# Substitutions in a minibinder against ribosomal protein bS6

The starting design was a 68-residue minibinder of three helices, and the modelling could not settle how it sat on its target, bS6, a protein of the bacterial small ribosomal subunit. All structures and effects described here were computed, and none was measured in an experiment.

Target sequence: MSLYELVFIARQEVSPVRAKELAKKINEFIVKKGGKIKKEEYWGFKNLSYQIKKSRRGHYIFFIFDTTATVIHELKTQIKLTQDIIRHMFIKIKEKEFDKNPSEMMKENQDEDR

Starting binder sequence: RENPERMFNKVEKIYRRYANKEHRIMMLDVKQAYEEFNEAEDPEEKDRKRAILVARIRELERSMRAAQ

Backbone model:
């Protein structure tokens, strides 16, 4: 199992409540497949740097979870089928680097709106 | 010489060590620019996408180093 980051953007037409429901479904999918959620955050309704699928804003949601590459492939498929998710990014975090040098990993700073 | 793939790989490594919330948003923008650069086939468009990608990478690198 490895650590992964996921950031996704829900399209501007959905409510914050619905965006959080999307996050809950992803949380449940990971847990159901034997993964562990390390962090789940709603970052708010923010401007995009440029327009994505006619959206100029979107709901940003962030995860860190511990799971397998197989589950990540399955989750990518589910996200691609989810019309309300307009953008997503997965980044694999090397567990050994994270475990051995936690002080070199910056904790999330308190930037709320950018 | 600016090699976009090398620059992207470098910033991703730094990102894994020093990222915060703002950096994750910026990394999403970098990843999008990288995909657009790789997909561009017209030489003039590819040069424009390269310049955008390089600018986004440099902005992210500066922000991450300032947060150390």

Each round made one or two substitutions in the working design, meaning the best binder up to that point.

Round 1. Binder Arg17 in helix 1 was changed to Lys, and Gln32 in helix 2 to Thr. Without a reliable pose, neither original residue had an identifiable partner. Predicted affinity was essentially unchanged, and the starting design was retained. The variant could not be placed on the target either, leaving no contacts to interpret.

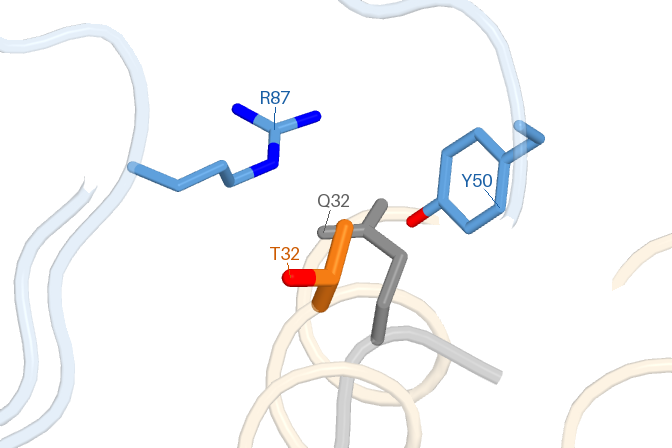
Gln32 to Thr near target Tyr50 and Arg87, with the old side chain in gray, the new one in orange and target residues in blue. Only one of the repeated predictions is pictured each time, with dashes for its possible hydrogen bonds; some don't hold up in repeat predictions, and the text doesn't count them.

Round 2. In helix 2 of the still unplaced binder, Lys21 was changed to Gln. This was expected to enhance affinity, and the variant became the working design. It adopted a defined pose, with Gln21 lying against target Trp43. A neutral amide probably suited the surroundings of that ring better than a charged amine did.

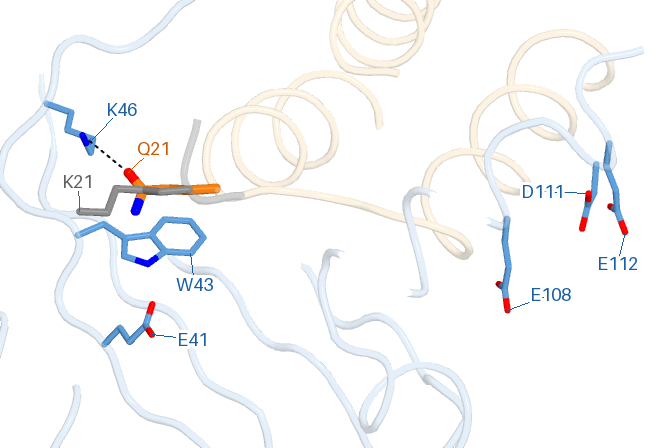
Lys21 to Gln, with target Trp43, Glu41 and Lys46 among the surrounding residues.

Round 3. Binder Arg56, which reached from helix 3 to target Tyr50, was changed to Met. The substitution was expected to reduce affinity and was dropped. The pose became uncertain again. Methionine offers a long flexible chain but no guanidinium, so the charge or hydrogen bonding of arginine may have mattered beside this tyrosine.

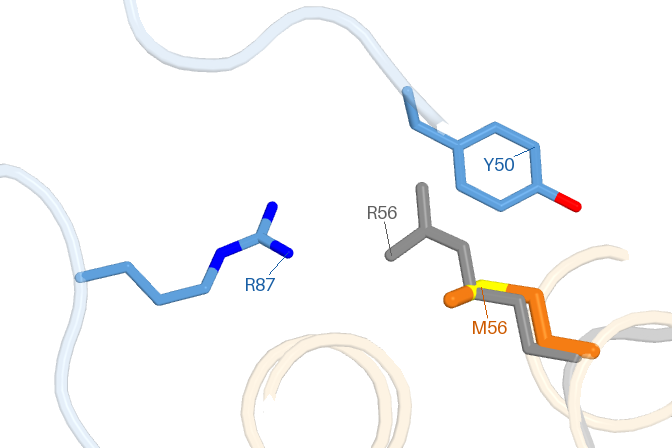
Arg56 to Met, overlaid on the earlier pose beside target Tyr50 and Arg87.

Round 4. Two neighbours in helix 2 changed, Leu28 to Arg and Asp29 to Glu. Leu28 had nestled among target Ile9, Arg87, His88 and Met89, while Asp29 had hydrogen-bonded to target Ser49, touched Tyr50 and formed a salt bridge with Arg87. The pair was expected to reduce affinity greatly, and no reliable pose remained. Forcing a positive charge into a largely nonpolar site beside target Arg87 was a plausible cause, although the longer acid at position 29 could also have contributed.

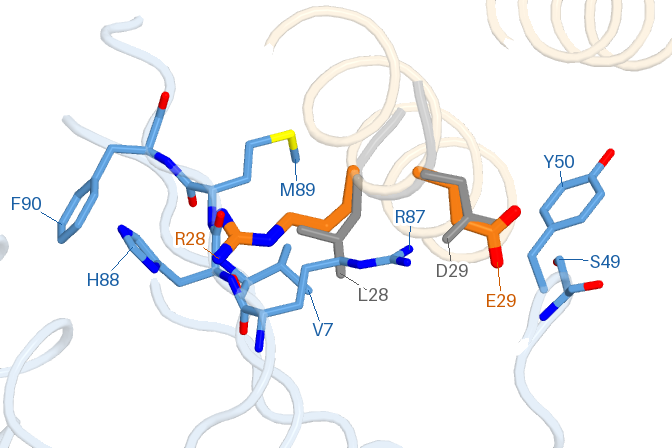
Leu28 to Arg and Asp29 to Glu, overlaid on the earlier pose near target Val7, Ser49, Tyr50, Arg87 and Met89.

Round 5. Tyr18, in the loop after the binder's first helix, was changed to Met. Its ring had rested on target Met105. Expected affinity stayed about level, so the working design stood. Met18 found no lasting partner, the binder shifted, and its Gln32 gained a hydrogen bond to target Arg87. The tyrosine contact may have been dispensable, or the new bond may have offset its loss.

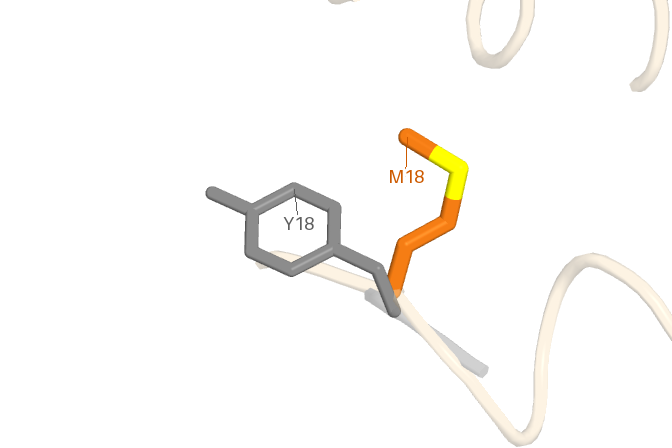
Tyr18 to Met, with the earlier binder superimposed on the variant's pose.

Round 6. Binder Arg16 in helix 1, hydrogen-bonded to the backbone of target Lys92, was changed to Lys. An enhancement of affinity was expected, and Lys16 joined Gln21 in the working design. The lysine kept the backbone bond and added packing against target Ile91, while binder Lys31 gained a hydrogen bond to the backbone of target Phe90. The slimmer cation apparently let the binder settle more closely along this strand.

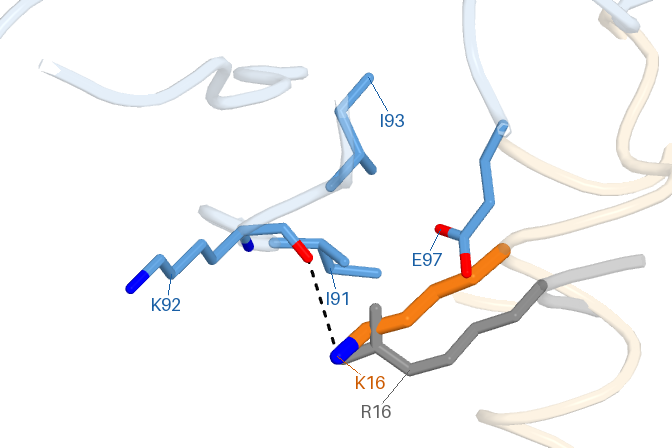
Arg16 to Lys beside target Ile91, Lys92, Ile93 and Glu97.

Round 7. Binder Asp29 was changed to Ser, and Lys31 to His. The aspartate had hydrogen-bonded to target Ser49, and the lysine had lain across target Met89 and bonded to the Phe90 backbone. Together the substitutions were expected to reduce affinity. Ser29 touched target Tyr50 and His31 stayed on Met89, but both hydrogen bonds disappeared. The pose moved, bringing binder Glu59 into packing and hydrogen bonding with target Tyr50, which seemingly did not repay those losses.

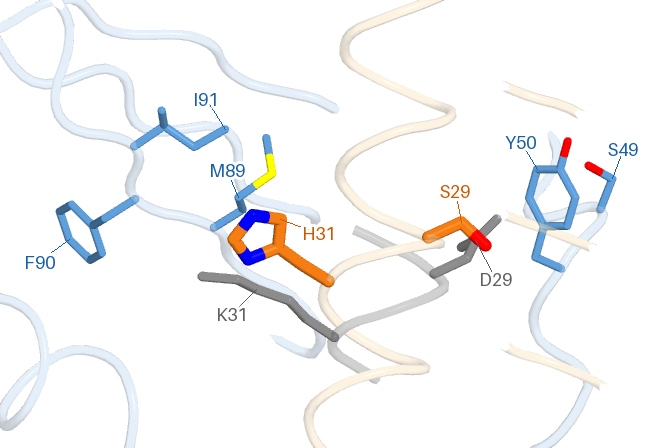
Asp29 to Ser and Lys31 to His, with target Ser49, Tyr50, Met89, Phe90 and Ile91.

Round 8. Early in binder helix 2, Glu22 was changed to Gln and His23 to Asn. Neither had made persistent contact with the target. Reduced affinity was predicted. The new residues also stayed off the target, but elsewhere binder Lys31 lost its bond to target Phe90, while binder Glu12 and Arg24 picked up target Ile91 and Val7, respectively. The effect was presumably indirect, and the contacts did not clearly explain it.

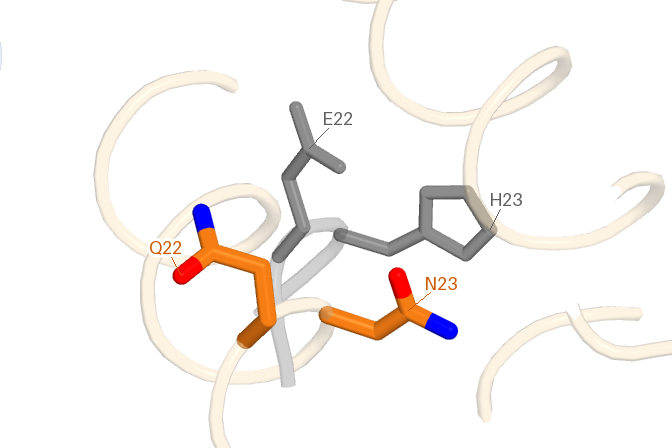
Glu22 to Gln and His23 to Asn on the binder.

Round 9. Ala19, a binder loop residue with no regular target partner, was changed to Arg. This was expected to reduce affinity, and it was not kept. Arg19 nevertheless looked well connected, forming salt bridges with target Glu5 and Glu97, bonding to the Glu97 backbone and touching Ile93. However, binder Lys16 lost its bond to target Lys92. Binder Arg24 already paired with Glu5, so a second arginine there may have crowded the site.

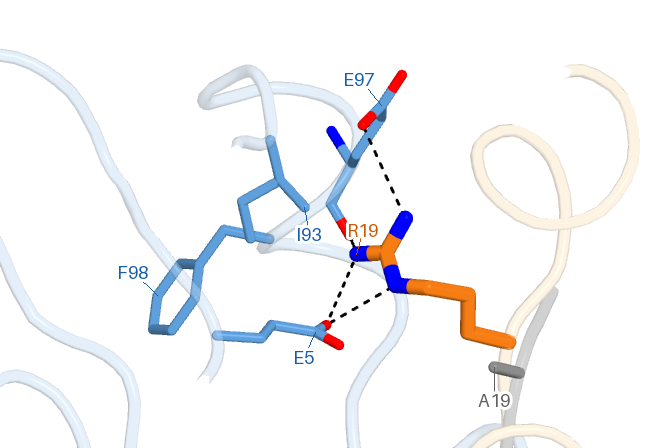
Ala19 to Arg among target Glu5, Ile93, Glu97 and Phe98.

Round 10. Binder Lys16 was returned to Arg, and Gln21 was changed to Glu. Lys16 had contacted target Ile91 and the Lys92 backbone, while Gln21 had both packed against and hydrogen-bonded to target Trp43. A large reduction in affinity was expected, and the binder could no longer be placed reliably. Because Arg16 had been compatible with a defined pose in round 2, the loss of the pose pointed to Glu21. With lysine also disfavoured there, the site by Trp43 seemed to prefer a neutral residue to either charge.

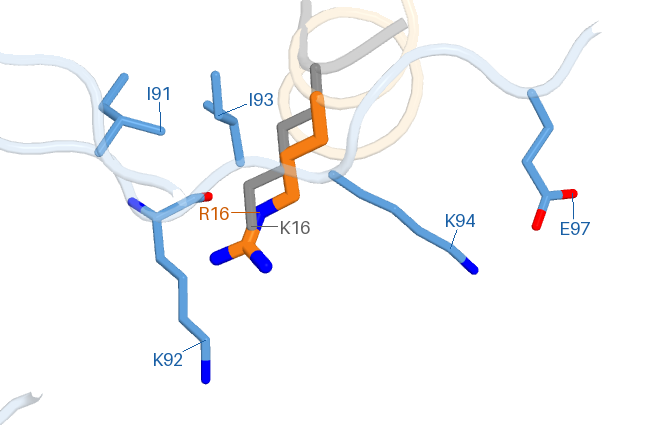
Lys16 to Arg beside target residues Ile91 to Lys94 and Glu97.

Round 11. Binder Glu35 in helix 2 was changed to Arg, and Arg56 to Leu. Glu35 had no consistent target contact, and Arg56 only grazed target Tyr50 at this stage. The combination was expected to reduce affinity sharply, and it left the pose unresolved. As in round 3, the pose was lost when a nonpolar residue replaced Arg56, although here that change could not be separated from the charge reversal at position 35.

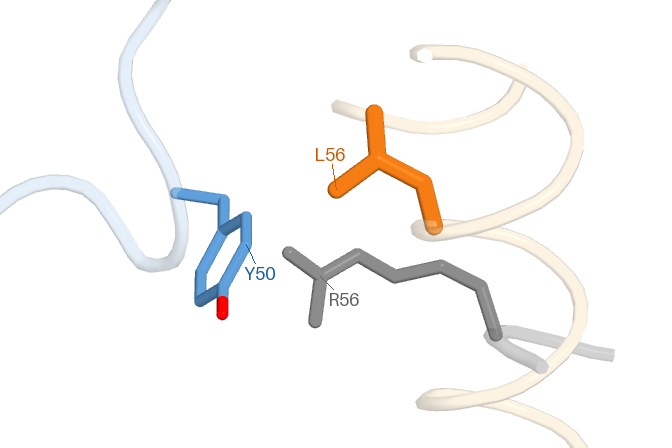
Arg56 to Leu next to target Tyr50.

Round 12. Binder Arg24 in helix 2 was changed to Leu. The arginine had lain against target Trp43 and Phe62 and formed a salt bridge with Glu5. Predicted affinity was greatly reduced. Leu24 touched the same three residues, but the binder shifted, its Leu28 reaching target Val7 and its Lys31 losing the bond to target Phe90. The likely cost was leaving the carboxylate of target Glu5 against a hydrocarbon, without its countercharge.

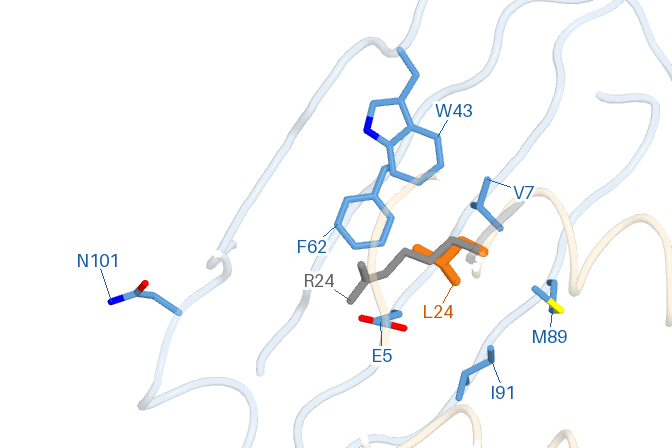
Arg24 to Leu, with target Glu5, Val7, Trp43, Phe62 and Met89.

Round 13. Binder Arg17, which sat near the like charge of target Lys100, was changed to Lys, this time alone. The substitution was expected to reduce affinity. Lys17 just brushed target Glu97, and binder Met27 gained contact with target Ile91. Nothing in these contacts accounted for the decline.

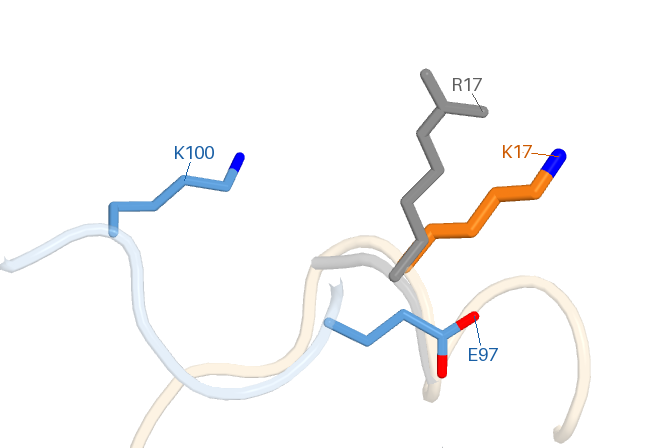
Arg17 to Lys near target Glu97 and Lys100.

Round 14. Binder Lys16 to Arg was combined with Tyr18 to His. Lys16 had engaged target Ile91 and the Lys92 backbone, whereas Tyr18 by now had no stable partner. A reduction in affinity was expected. In a shifted pose, Arg16 kept the backbone bond but leaned on target Glu97 instead of Ile91, and His18 made no lasting contact. Undoing round 6 could have been explanation enough, though the histidine's share was unknown.

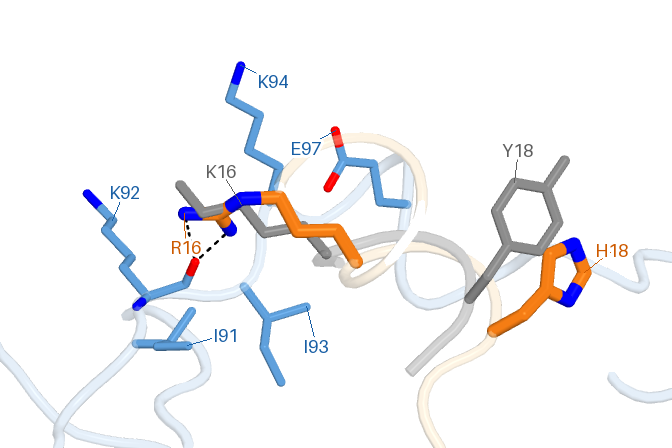
Lys16 to Arg and Tyr18 to His, with target Ile91, Lys92 and Glu97.

Round 15. Binder Ala19, still without a steady partner, was changed to Leu. This was expected to reduce affinity severely. Leu19 found no foothold, the pose moved, and binder Lys16 and Lys31 lost their bonds to the backbone of target Lys92 and Phe90. A branched nonpolar group probably added bulk while offering nothing to the acidic patch within reach of this loop.

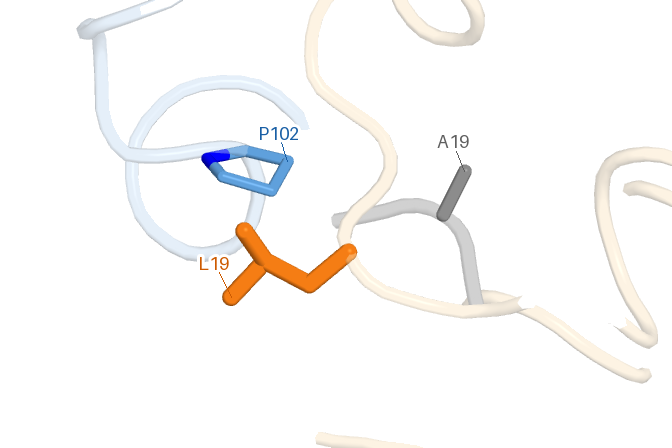
Ala19 to Leu near target Pro102, with the earlier binder superimposed on the variant's pose.

Round 16. Binder Ala19 to Arg and Arg24 to Leu were made together. Ala19 had no regular contact, while Arg24 had touched target Trp43 and Phe62 and paired with Glu5. The combination was expected to enhance affinity greatly and became the working design, although each substitution alone had been unfavourable. Arg19 took over the salt bridge to target Glu5, also touching Ile93 and bonding to the Glu97 backbone. Leu24 settled among target Val7, Trp43, Phe62 and Met89. As the pose shifted, binder Lys16 added contact with target Glu97 and binder Leu28 with target Val7, while the bond from binder Lys31 to target Phe90 was lost. The likeliest reading was a division of labour: one arginine satisfied Glu5 from the loop, freeing position 24 to fill the hydrophobic patch.

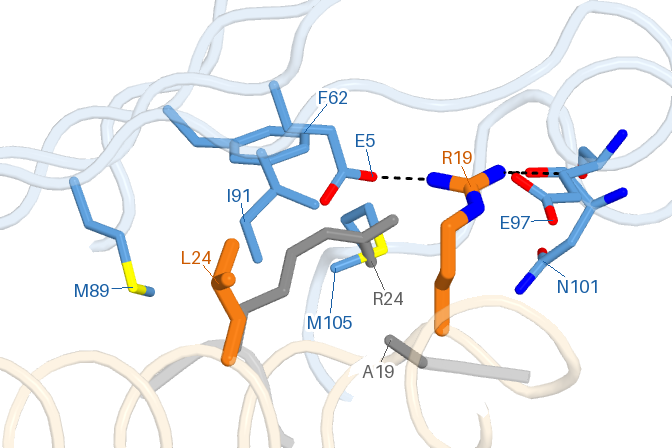
Ala19 to Arg and Arg24 to Leu, with target Glu5, Phe62, Met89, Ile91 and Glu97.

Round 17. Arg17 to Lys was tried in the new working design, where this binder arginine had no persistent target contact. Affinity was expected to be reduced, so Arg17 stayed. Lys17 made a backbone hydrogen bond to target Asn101, but binder Arg19 came away from target Ile93. The neighbouring loop may have been disturbed, although that left the similar result of round 13 unexplained.

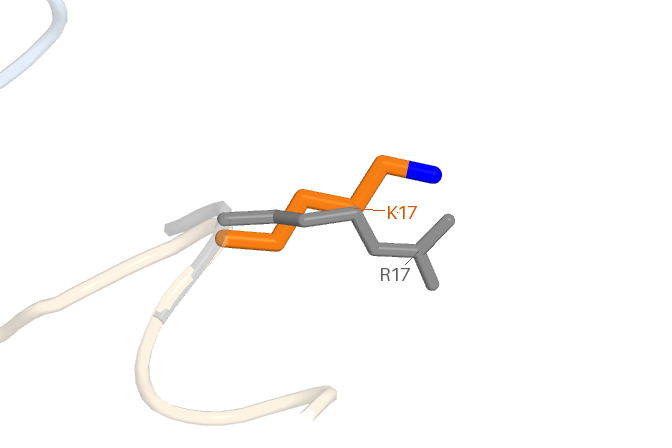
Arg17 to Lys on the binder.

Round 18. Binder Asp29, hydrogen-bonded to target Ser49 and resting against Tyr50, was changed to Ser. The substitution was expected to reduce affinity and was set aside. Ser29 made only glancing contact with those two residues, suggesting that serine was too short to replace the carboxylate at this target loop.

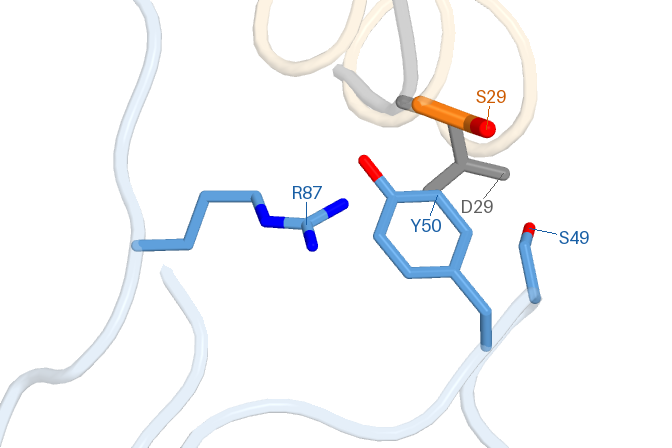
Asp29 to Ser beside target Ser49, Tyr50 and Arg87.

The best design overall came from round 16 and carried Arg16 to Lys, Ala19 to Arg, Lys21 to Gln and Arg24 to Leu. Its interface was confidently modelled, and its predicted affinity was far above that of the start.

Final binder sequence: RENPERMFNKVEKIYKRYRNQEHLIMMLDVKQAYEEFNEAEDPEEKDRKRAILVARIRELERSMRAAQ

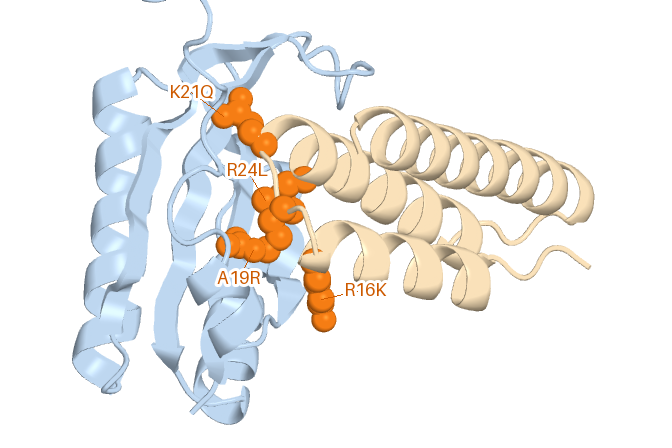
The whole final complex, with the target in pale blue, the binder in pale orange and side chains that differ from the start as orange spheres.

The predictions favoured a helix presenting a nonpolar face to the target's sheet. Binder Leu24, Ile25, Met27 and Leu28 covered the surface formed by target Val7, Ile9, Trp43, Tyr60, Phe62 and Met89, with a neutral amide at binder position 21 beside Trp43. At one edge, target Glu5 appeared to need a single positive partner, best supplied by binder Arg19 when position 24 was leucine, and it also accepted a hydrogen bond from binder Tyr15. Binder lysines at 16 and 31 bonded to the target backbone at Lys92 and His88. At the other edge, binder Asp29 and Arg56 held the target's Ser49 and Tyr50 loop through hydrogen bonds and packing, with binder Gln32 against target Arg87.

The predictions disfavoured a charge at binder position 21, leucine at 19, serine at 29, lysine in place of Arg17 and a nonpolar replacement for Arg56. Arginine at 28 was also suspect, though never tried alone. Above all, they favoured choosing positions 19 and 24 together, so that the hydrophobic patch was filled without leaving target Glu5 unpaired.